Shaping a helical minibinder to a tetratricopeptide repeat protein from Nitrospira

A protein surface that mixes nonpolar and charged side chains poses a double problem: a partner has to cover the greasy parts without depriving the polar groups of water or hydrogen bonds. The site considered here, on a tetratricopeptide repeat protein from Nitrospira, was of this kind. Its helices and loops presented tryptophan, leucine and methionine alongside glutamine, glutamate and arginine.

The target sequence was: MSVGSTGESVRPSPLPKEDWLVRLARLQALLTACPSDLLSRCELAALLETMDMYEEALIHWKVVIDLDANHLNAREGVVRCHQKTGLYPRSAG

The starting binder, 85 residues long, was: DLLEKIFKMLREHLKEIKNKYGFNSPKFNAALEEFNKESKEKIKKFKEETKDVNDEEYEKKKFSESKEIARLYLKVQEIFEEELQ

Modelled complex:
Amino acid sequence: MSVGSTGESVRPSPLPKEDWLVRLARLQALLTACPSDLLSRCELAALLETMDMYEEALIHWKVVIDLDANHLNAREGVVRCHQKTGLYPRSAG
Amino acid sequence: DLLEKIFKMLREHLKEIKNKYGFNSPKFNAALEEFNKESKEKIKKFKEETKDVNDEEYEKKKFSESKEIARLYLKVQEIFEEELQ
């Protein structure tokens, strides 16, 4: 039972740069086909946030909120990303 | 070369959007051209800057440049989504 395969306990950065970009492209392809796919949109926003791309992540969290105003994870995502980008001017627009 | 493979993969996806969905706006085409031009410049710069660096610095620069290429890609995707509405 404790032999082999628990998998999760010793996994250093499992996402090489290539792997996260393959995921990015797959998520974008899904969203191209179905722009209202909240699950994929959240996965894209979370991926971008993991990569410290907070301005980009914020865009997609806000799209989730536009589609579901009570989406807790997206509201939390907006807060986190604003905290990270609040040091730079936001577009007034 | 990993950055070149990444760039080619992302470029192919953008070309698929243009061809498969019949999308051909001037704004999208300009952004696609910018993605191509800037990504090639970033790859050239990466190769020059990493000729003589240790593995740690190489991986840092590769990661940083792949994020910049991804940023350009996402900008093109934003334009596509905006113009579909």

All structures were computed, and every verdict on binding came from a prediction about the interface rather than a measurement.

The binder met the target with its first and third helices. The first lay along a stretch from target Glu18 to Thr32. The third covered target Trp20, Leu24, Leu48, Met51 and Met53, and formed salt bridges from binder Arg71 to target Glu56 and from binder Glu81 to target Arg41. Each design was made from the parent sequence, meaning the best one found up to that point.

Changing binder lysine 67 to tyrosine was predicted to be strongly unfavorable for binding. In the third helix, the lysine had rested against target Trp20 and Met53 and hydrogen-bonded to the backbone of Met51. A flexible hydrocarbon chain ending in an amine plausibly suited this double role better than a rigid ring. The variant could not be placed reliably on the target, however, so its contacts were unknown. Lys67 stayed.

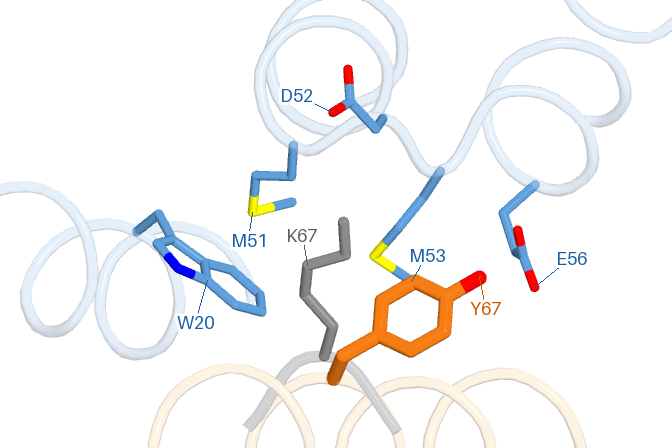
Binder lysine 67 (gray) to tyrosine (orange), with target Trp20, Met51, Asp52, Met53 and Glu56 in blue. Throughout, dashed lines are the polar contacts of just the one model drawn; the text goes by what most predictions agree on, which may be fewer bonds.

The modelled consequence of changing binder glutamate 78 to leucine was a gain in complex formation. This third-helix glutamate had only grazed target Ile59, whereas leucine packed against it. The likely benefit was that a nonpolar target side chain now faced hydrocarbon instead of a carboxylate, which is costly to remove from water. This design became the parent sequence.

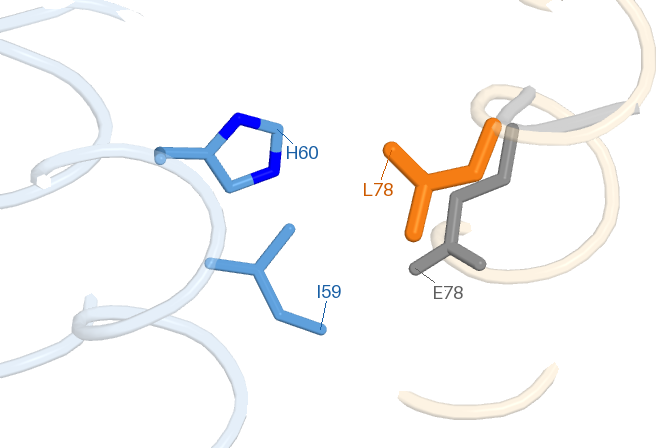
Binder glutamate 78 to leucine, beside target Ile59 and His60.

Changing binder glutamate 12 to lysine was expected to make binding no different. Neither side chain made lasting contact with the target from this first-helix position, which probably explained why even a reversal of charge mattered little. The change was not kept.

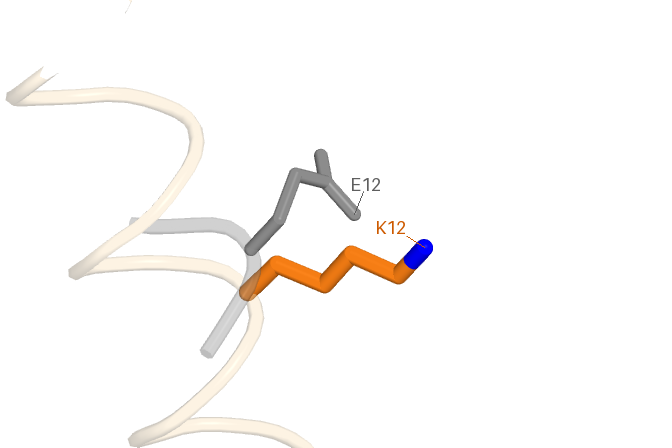
Binder glutamate 12 to lysine, with no target residue near enough to draw.

Changing binder phenylalanine 63 to methionine raised the computed affinity. The third-helix phenylalanine had touched target Lys17 and Met51, while methionine lay against Trp20 and Met51. Binder Lys67 also gained packing against target Met51, although binder Leu2 lost touch with target Glu18. The pliable thioether chain may have fitted around the tryptophan more easily than a flat ring could. Met63 was carried forward.

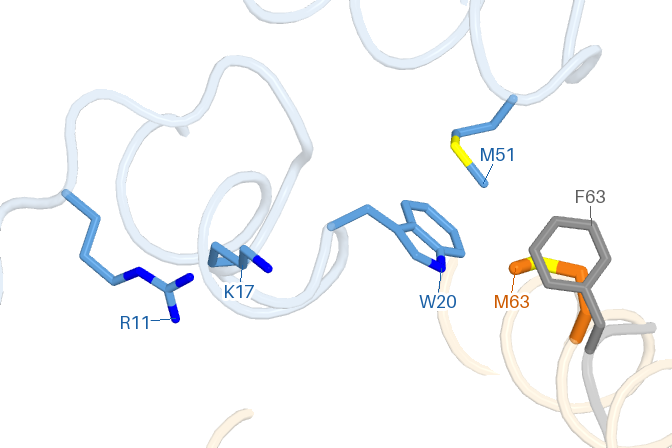
Binder phenylalanine 63 to methionine, with target Arg11, Lys17, Trp20 and Met51.

The predicted interaction benefited when binder asparagine 29 to valine was combined with glutamine 77 to asparagine. Position 29, in the second helix, had no persistent target contact in either form. In the third helix, the shorter Asn77 still packed against target Gln28 but gave up a hydrogen bond to Thr32. Meanwhile binder Tyr73 and Leu74 gained contact with target Leu24, and binder Glu81 formed a hydrogen bond to target Gln28. The smaller amide may have let the helix settle more snugly, but neither change was tested alone. Both entered the parent sequence.

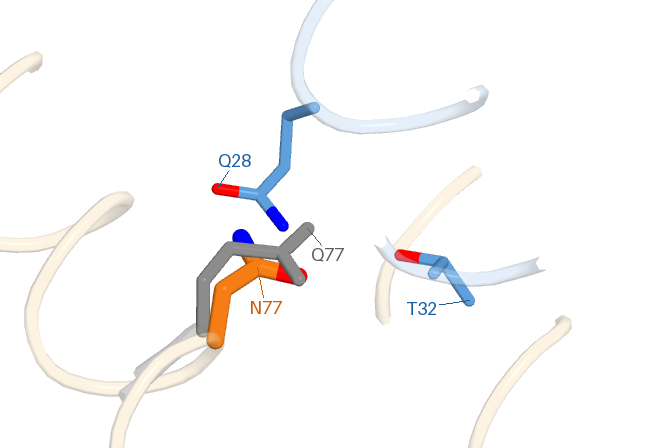
Binder glutamine 77 to asparagine, beside target Gln28 and Thr32.

Changing binder lysine 40 to glutamate had essentially no predicted effect on binding. This second-helix position engaged no target residue consistently with either charge, so there was apparently no pairing to make or break. Lys40 remained.

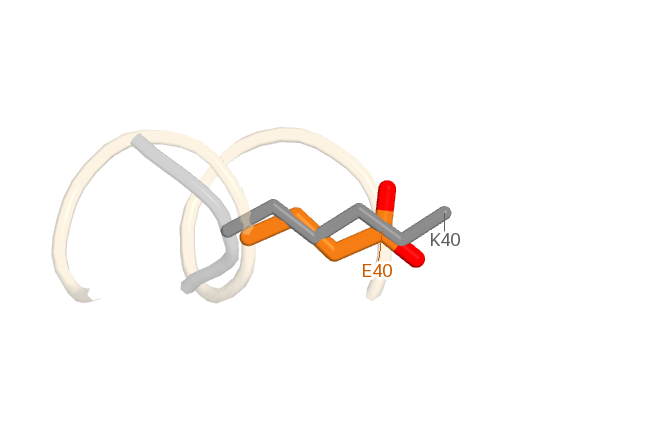
Binder lysine 40 to glutamate, with no target residue within drawing range.

For binder serine 66 to isoleucine, the computed consequence was a large loss in complex formation. The small third-helix serine had only brushed target Trp20 and Leu21. Isoleucine packed against both, and binder Leu2 regained target Glu18, so the contacts alone did not explain the loss. One possibility was that a larger, branched side chain crowded a place where the two proteins already came close. The parent sequence kept its serine.

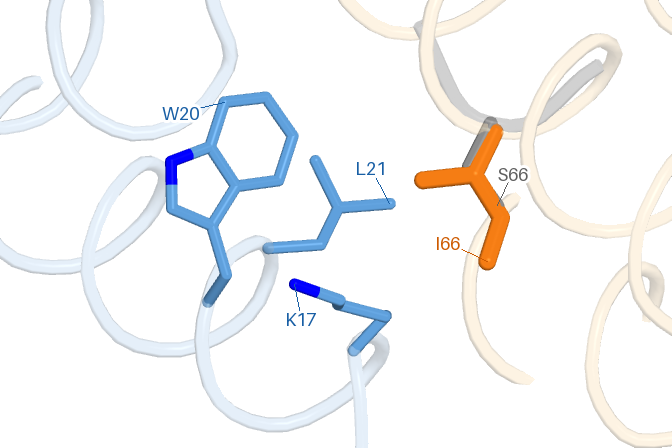
Binder serine 66 to isoleucine, with target Lys17, Trp20 and Leu21.

Changing binder isoleucine 17 to histidine together with glutamate 81 to serine was expected to make binding much weaker. In the first helix, histidine preserved the contact with target Thr32, and binder His13 gained one with target Ala25. Ser81, however, lost both the salt bridge to target Arg41 and the hydrogen bond to Gln28, as might be expected of a short, neutral side chain. That loss was a plausible cause, although a more polar residue at 17 could also have contributed. Both changes were dropped.

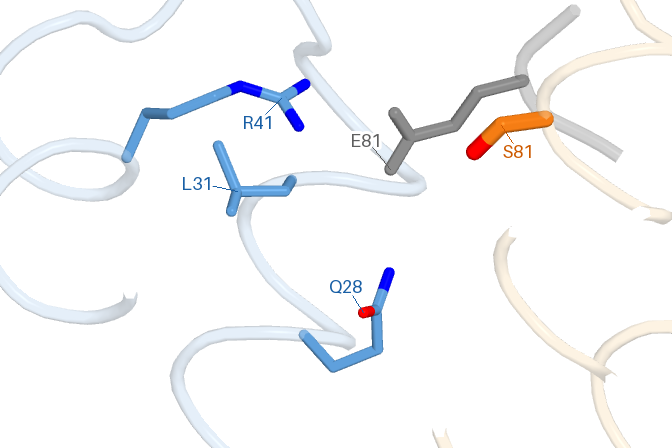
Binder glutamate 81 to serine, with target Gln28, Leu31 and Arg41.

Binder methionine 9 to isoleucine, paired with serine 66 to alanine, lowered the modelled affinity. Met9 had packed against target Val22 from the first helix, whereas isoleucine merely skimmed target Ala25. Ala66, like serine, made only glancing contact with target Trp20 and Leu21. The contacts therefore suggested that the reach of methionine was missed, but a cost of removing the serine hydroxyl could not be excluded. Neither change was retained.

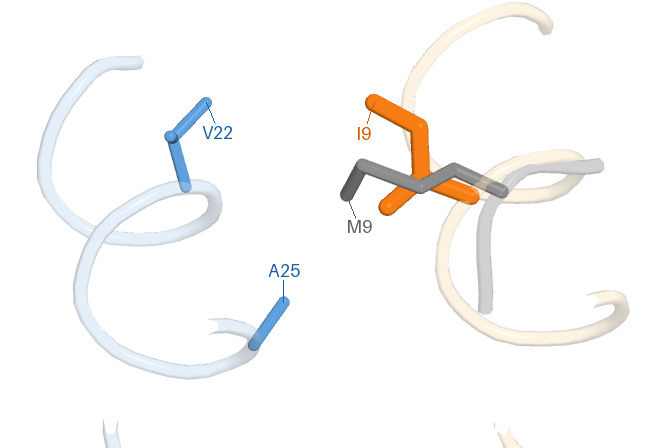
Binder methionine 9 to isoleucine, beside target Val22 and Ala25.

The predicted interaction was largely unaffected by changing binder phenylalanine 80 to tyrosine. Either ring lay against target Thr32 from near the end of the third helix, though in the variant binder Leu74 lost contact with target Leu24. The added hydroxyl found no hydrogen-bond partner on the target and seemed to offer nothing further. Phe80 stayed.

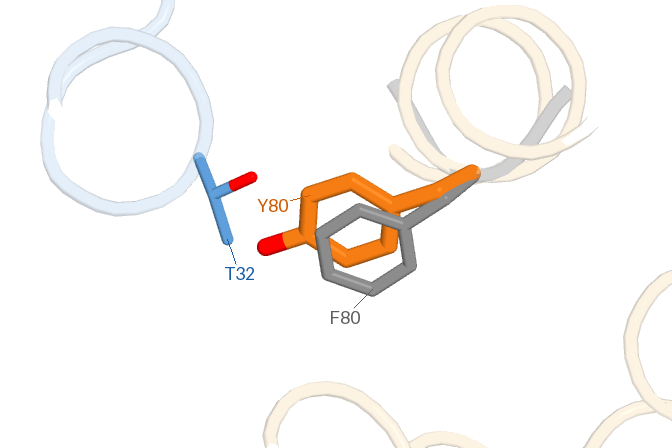
Binder phenylalanine 80 to tyrosine, beside target Thr32.

Changing binder leucine 32 to phenylalanine had no appreciable effect on computed binding. Neither residue held a contact with the target from the second helix, so the extra nonpolar surface presumably went unused at the interface. The parent sequence was unchanged.

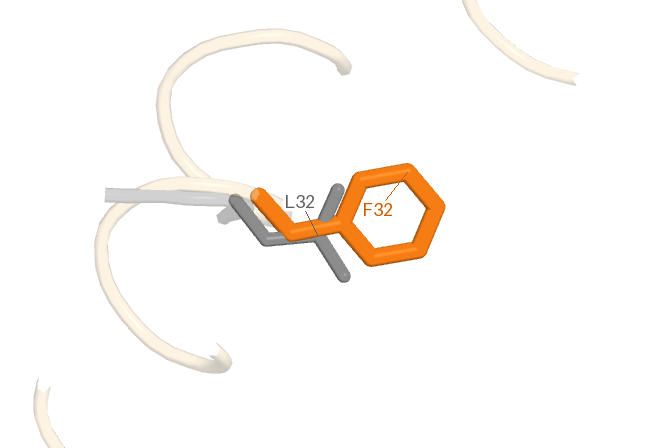
Binder leucine 32 to phenylalanine, with no target residue close enough to show.

Binder glutamate 12 to lysine, tried again in the current parent sequence, made no real difference to modelled complex formation. The changes adopted in the meantime had not brought this position into steady contact with the target, and Glu12 again remained.

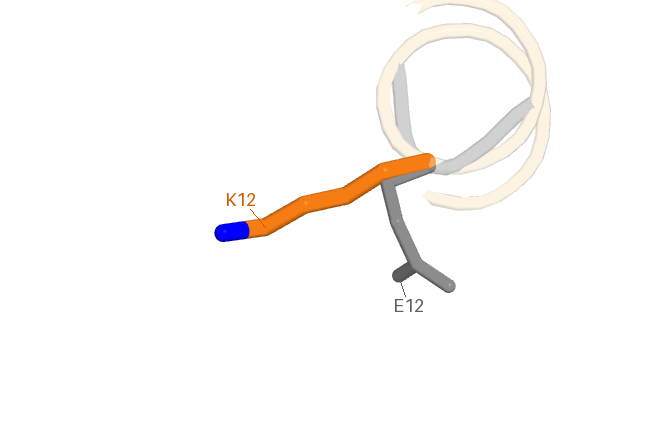
Binder glutamate 12 to lysine, with the old binder laid onto the new pose and no target residue near enough to draw.

Changing binder isoleucine 6 to glutamine was expected to leave binding about the same. In the first helix, isoleucine had packed against target Asp19 and Leu21. Glutamine kept Leu21 and hydrogen-bonded to the backbone of target Glu18, while binder Met9 also reached target Leu21. The new interactions seemed to offset the lost packing without surpassing it, and Ile6 was retained.

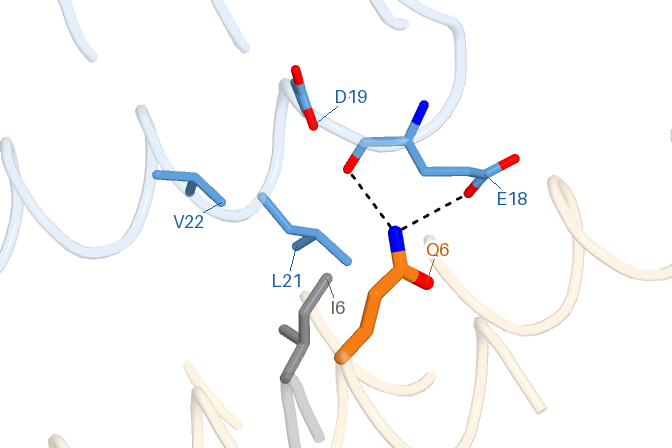
Binder isoleucine 6 to glutamine, with target Glu18, Asp19, Leu21 and Val22.

Binder lysine 67 to glutamate, together with leucine 74 to isoleucine, lowered the predicted affinity. Glu67 still touched target Trp20 but lost Met51 and Met53, including the backbone hydrogen bond; unlike an amine, a carboxylate cannot donate to a carbonyl. Ile74, in the same helix, kept target Leu24, Leu48 and Glu56 and added both methionines. Elsewhere, binder Met63 lost target Trp20 and Met51, binder Arg71 stopped packing against target Glu56, and binder Tyr21 gained a hydrogen bond to the backbone of target Thr32. The disruption around position 67 probably outweighed the gains, though the two changes could not be judged separately. Neither was kept.

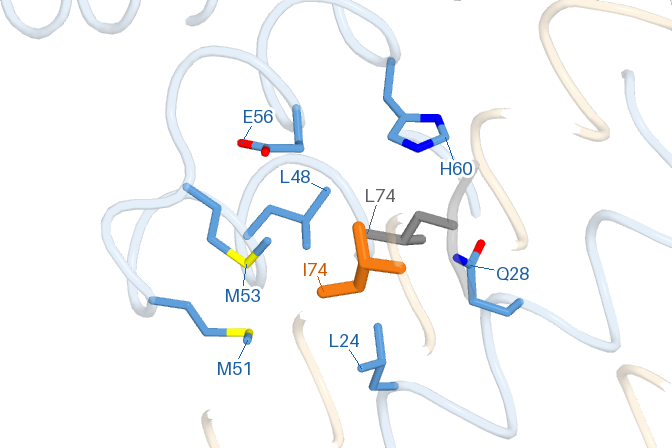
Binder leucine 74 to isoleucine, with target Leu24, Gln28, Leu48, Met51, Met53, Glu56 and His60.

The modelled interaction suffered greatly when binder methionine 63 to glutamate was combined with leucine 74 to phenylalanine. Glu63 touched target Trp20 and hydrogen-bonded to it, but lost Met51. Phe74 left target Leu24 and Leu48 and lay against Glu56, Ile59 and His60. Packing also lapsed between binder Lys67 and target Met53, and between binder Arg71 and target Glu56. A charge beside a nonpolar patch, a ring too bulky for the leucine's place, or both may have been responsible. The design was set aside.

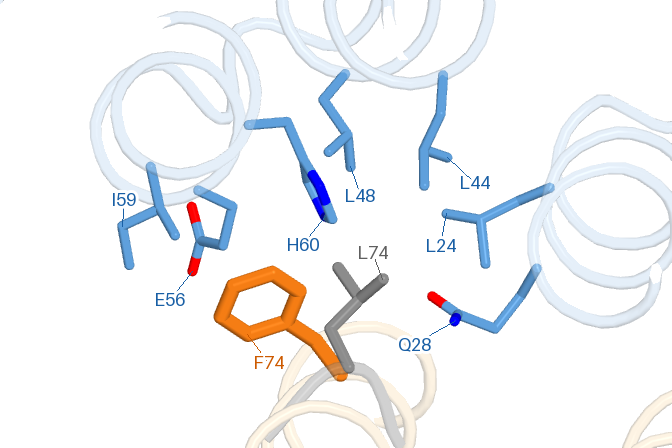
Binder leucine 74 to phenylalanine, with target Leu24, Gln28, Leu44, Leu48, Glu56, Ile59 and His60.

Changing binder serine 66 to tryptophan was predicted to be unfavorable. The indole packed against target Glu18, Trp20 and Leu21, where serine had scarcely reached the latter two. As with isoleucine, more contact accompanied a poorer result, suggesting limited room. Size was evidently not the whole explanation, since the larger tryptophan did less harm. Ser66 stayed.

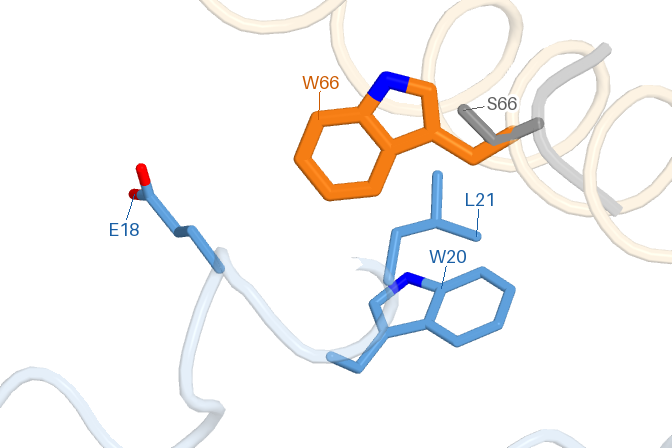
Binder serine 66 to tryptophan, with target Glu18, Trp20 and Leu21.

The best design overall carried asparagine 29 to valine, phenylalanine 63 to methionine, glutamine 77 to asparagine and glutamate 78 to leucine. Its predicted binding was far better than that of the starting binder, and its interface was modelled with confidence.

Its sequence was: DLLEKIFKMLREHLKEIKNKYGFNSPKFVAALEEFNKESKEKIKKFKEETKDVNDEEYEKKKMSESKEIARLYLKVNLIFEEELQ

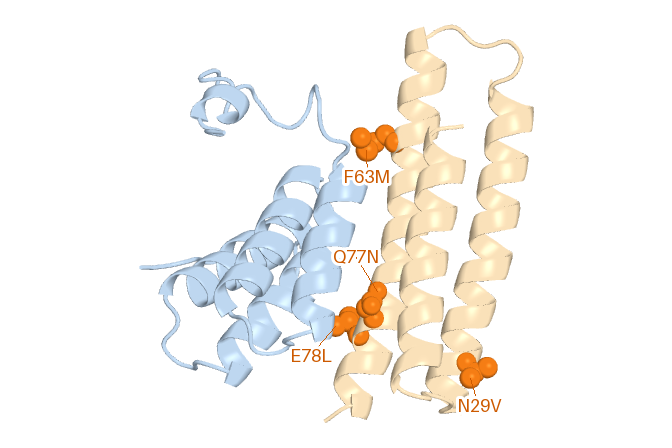
The whole final complex, with the target pale blue, the binder pale orange and the side chains that differ from the start as orange spheres.

The predictions favored a binder whose third helix covered the target's nonpolar patches with well-fitted, mostly nonaromatic side chains: flexible Met63 against target Trp20 and Met51, Leu74 against target Leu24 and Leu48, and Leu78 against target Ile59 and His60. Long charged residues completed this face, with binder Lys67 reaching the backbone of target Met51, and binder Arg71 and Glu81 pairing with target Glu56 and Arg41, respectively. A short amide at binder position 77 was favored, at least in company with Val29. On the first helix, the preferred design kept Met9 against target Val22 and Ile17 against target Thr32, while the substitutions tried at binder positions 6, 12, 32, 40 and 80 mattered little.

The predictions disfavored bulk at binder position 66 and tyrosine at 67. With the weaker evidence of paired changes, they also argued against an acid at 63 or 67, an aromatic ring at 74, a branched residue at 9 and a short neutral residue at 81. Added contact was not in itself a sign of better predicted binding.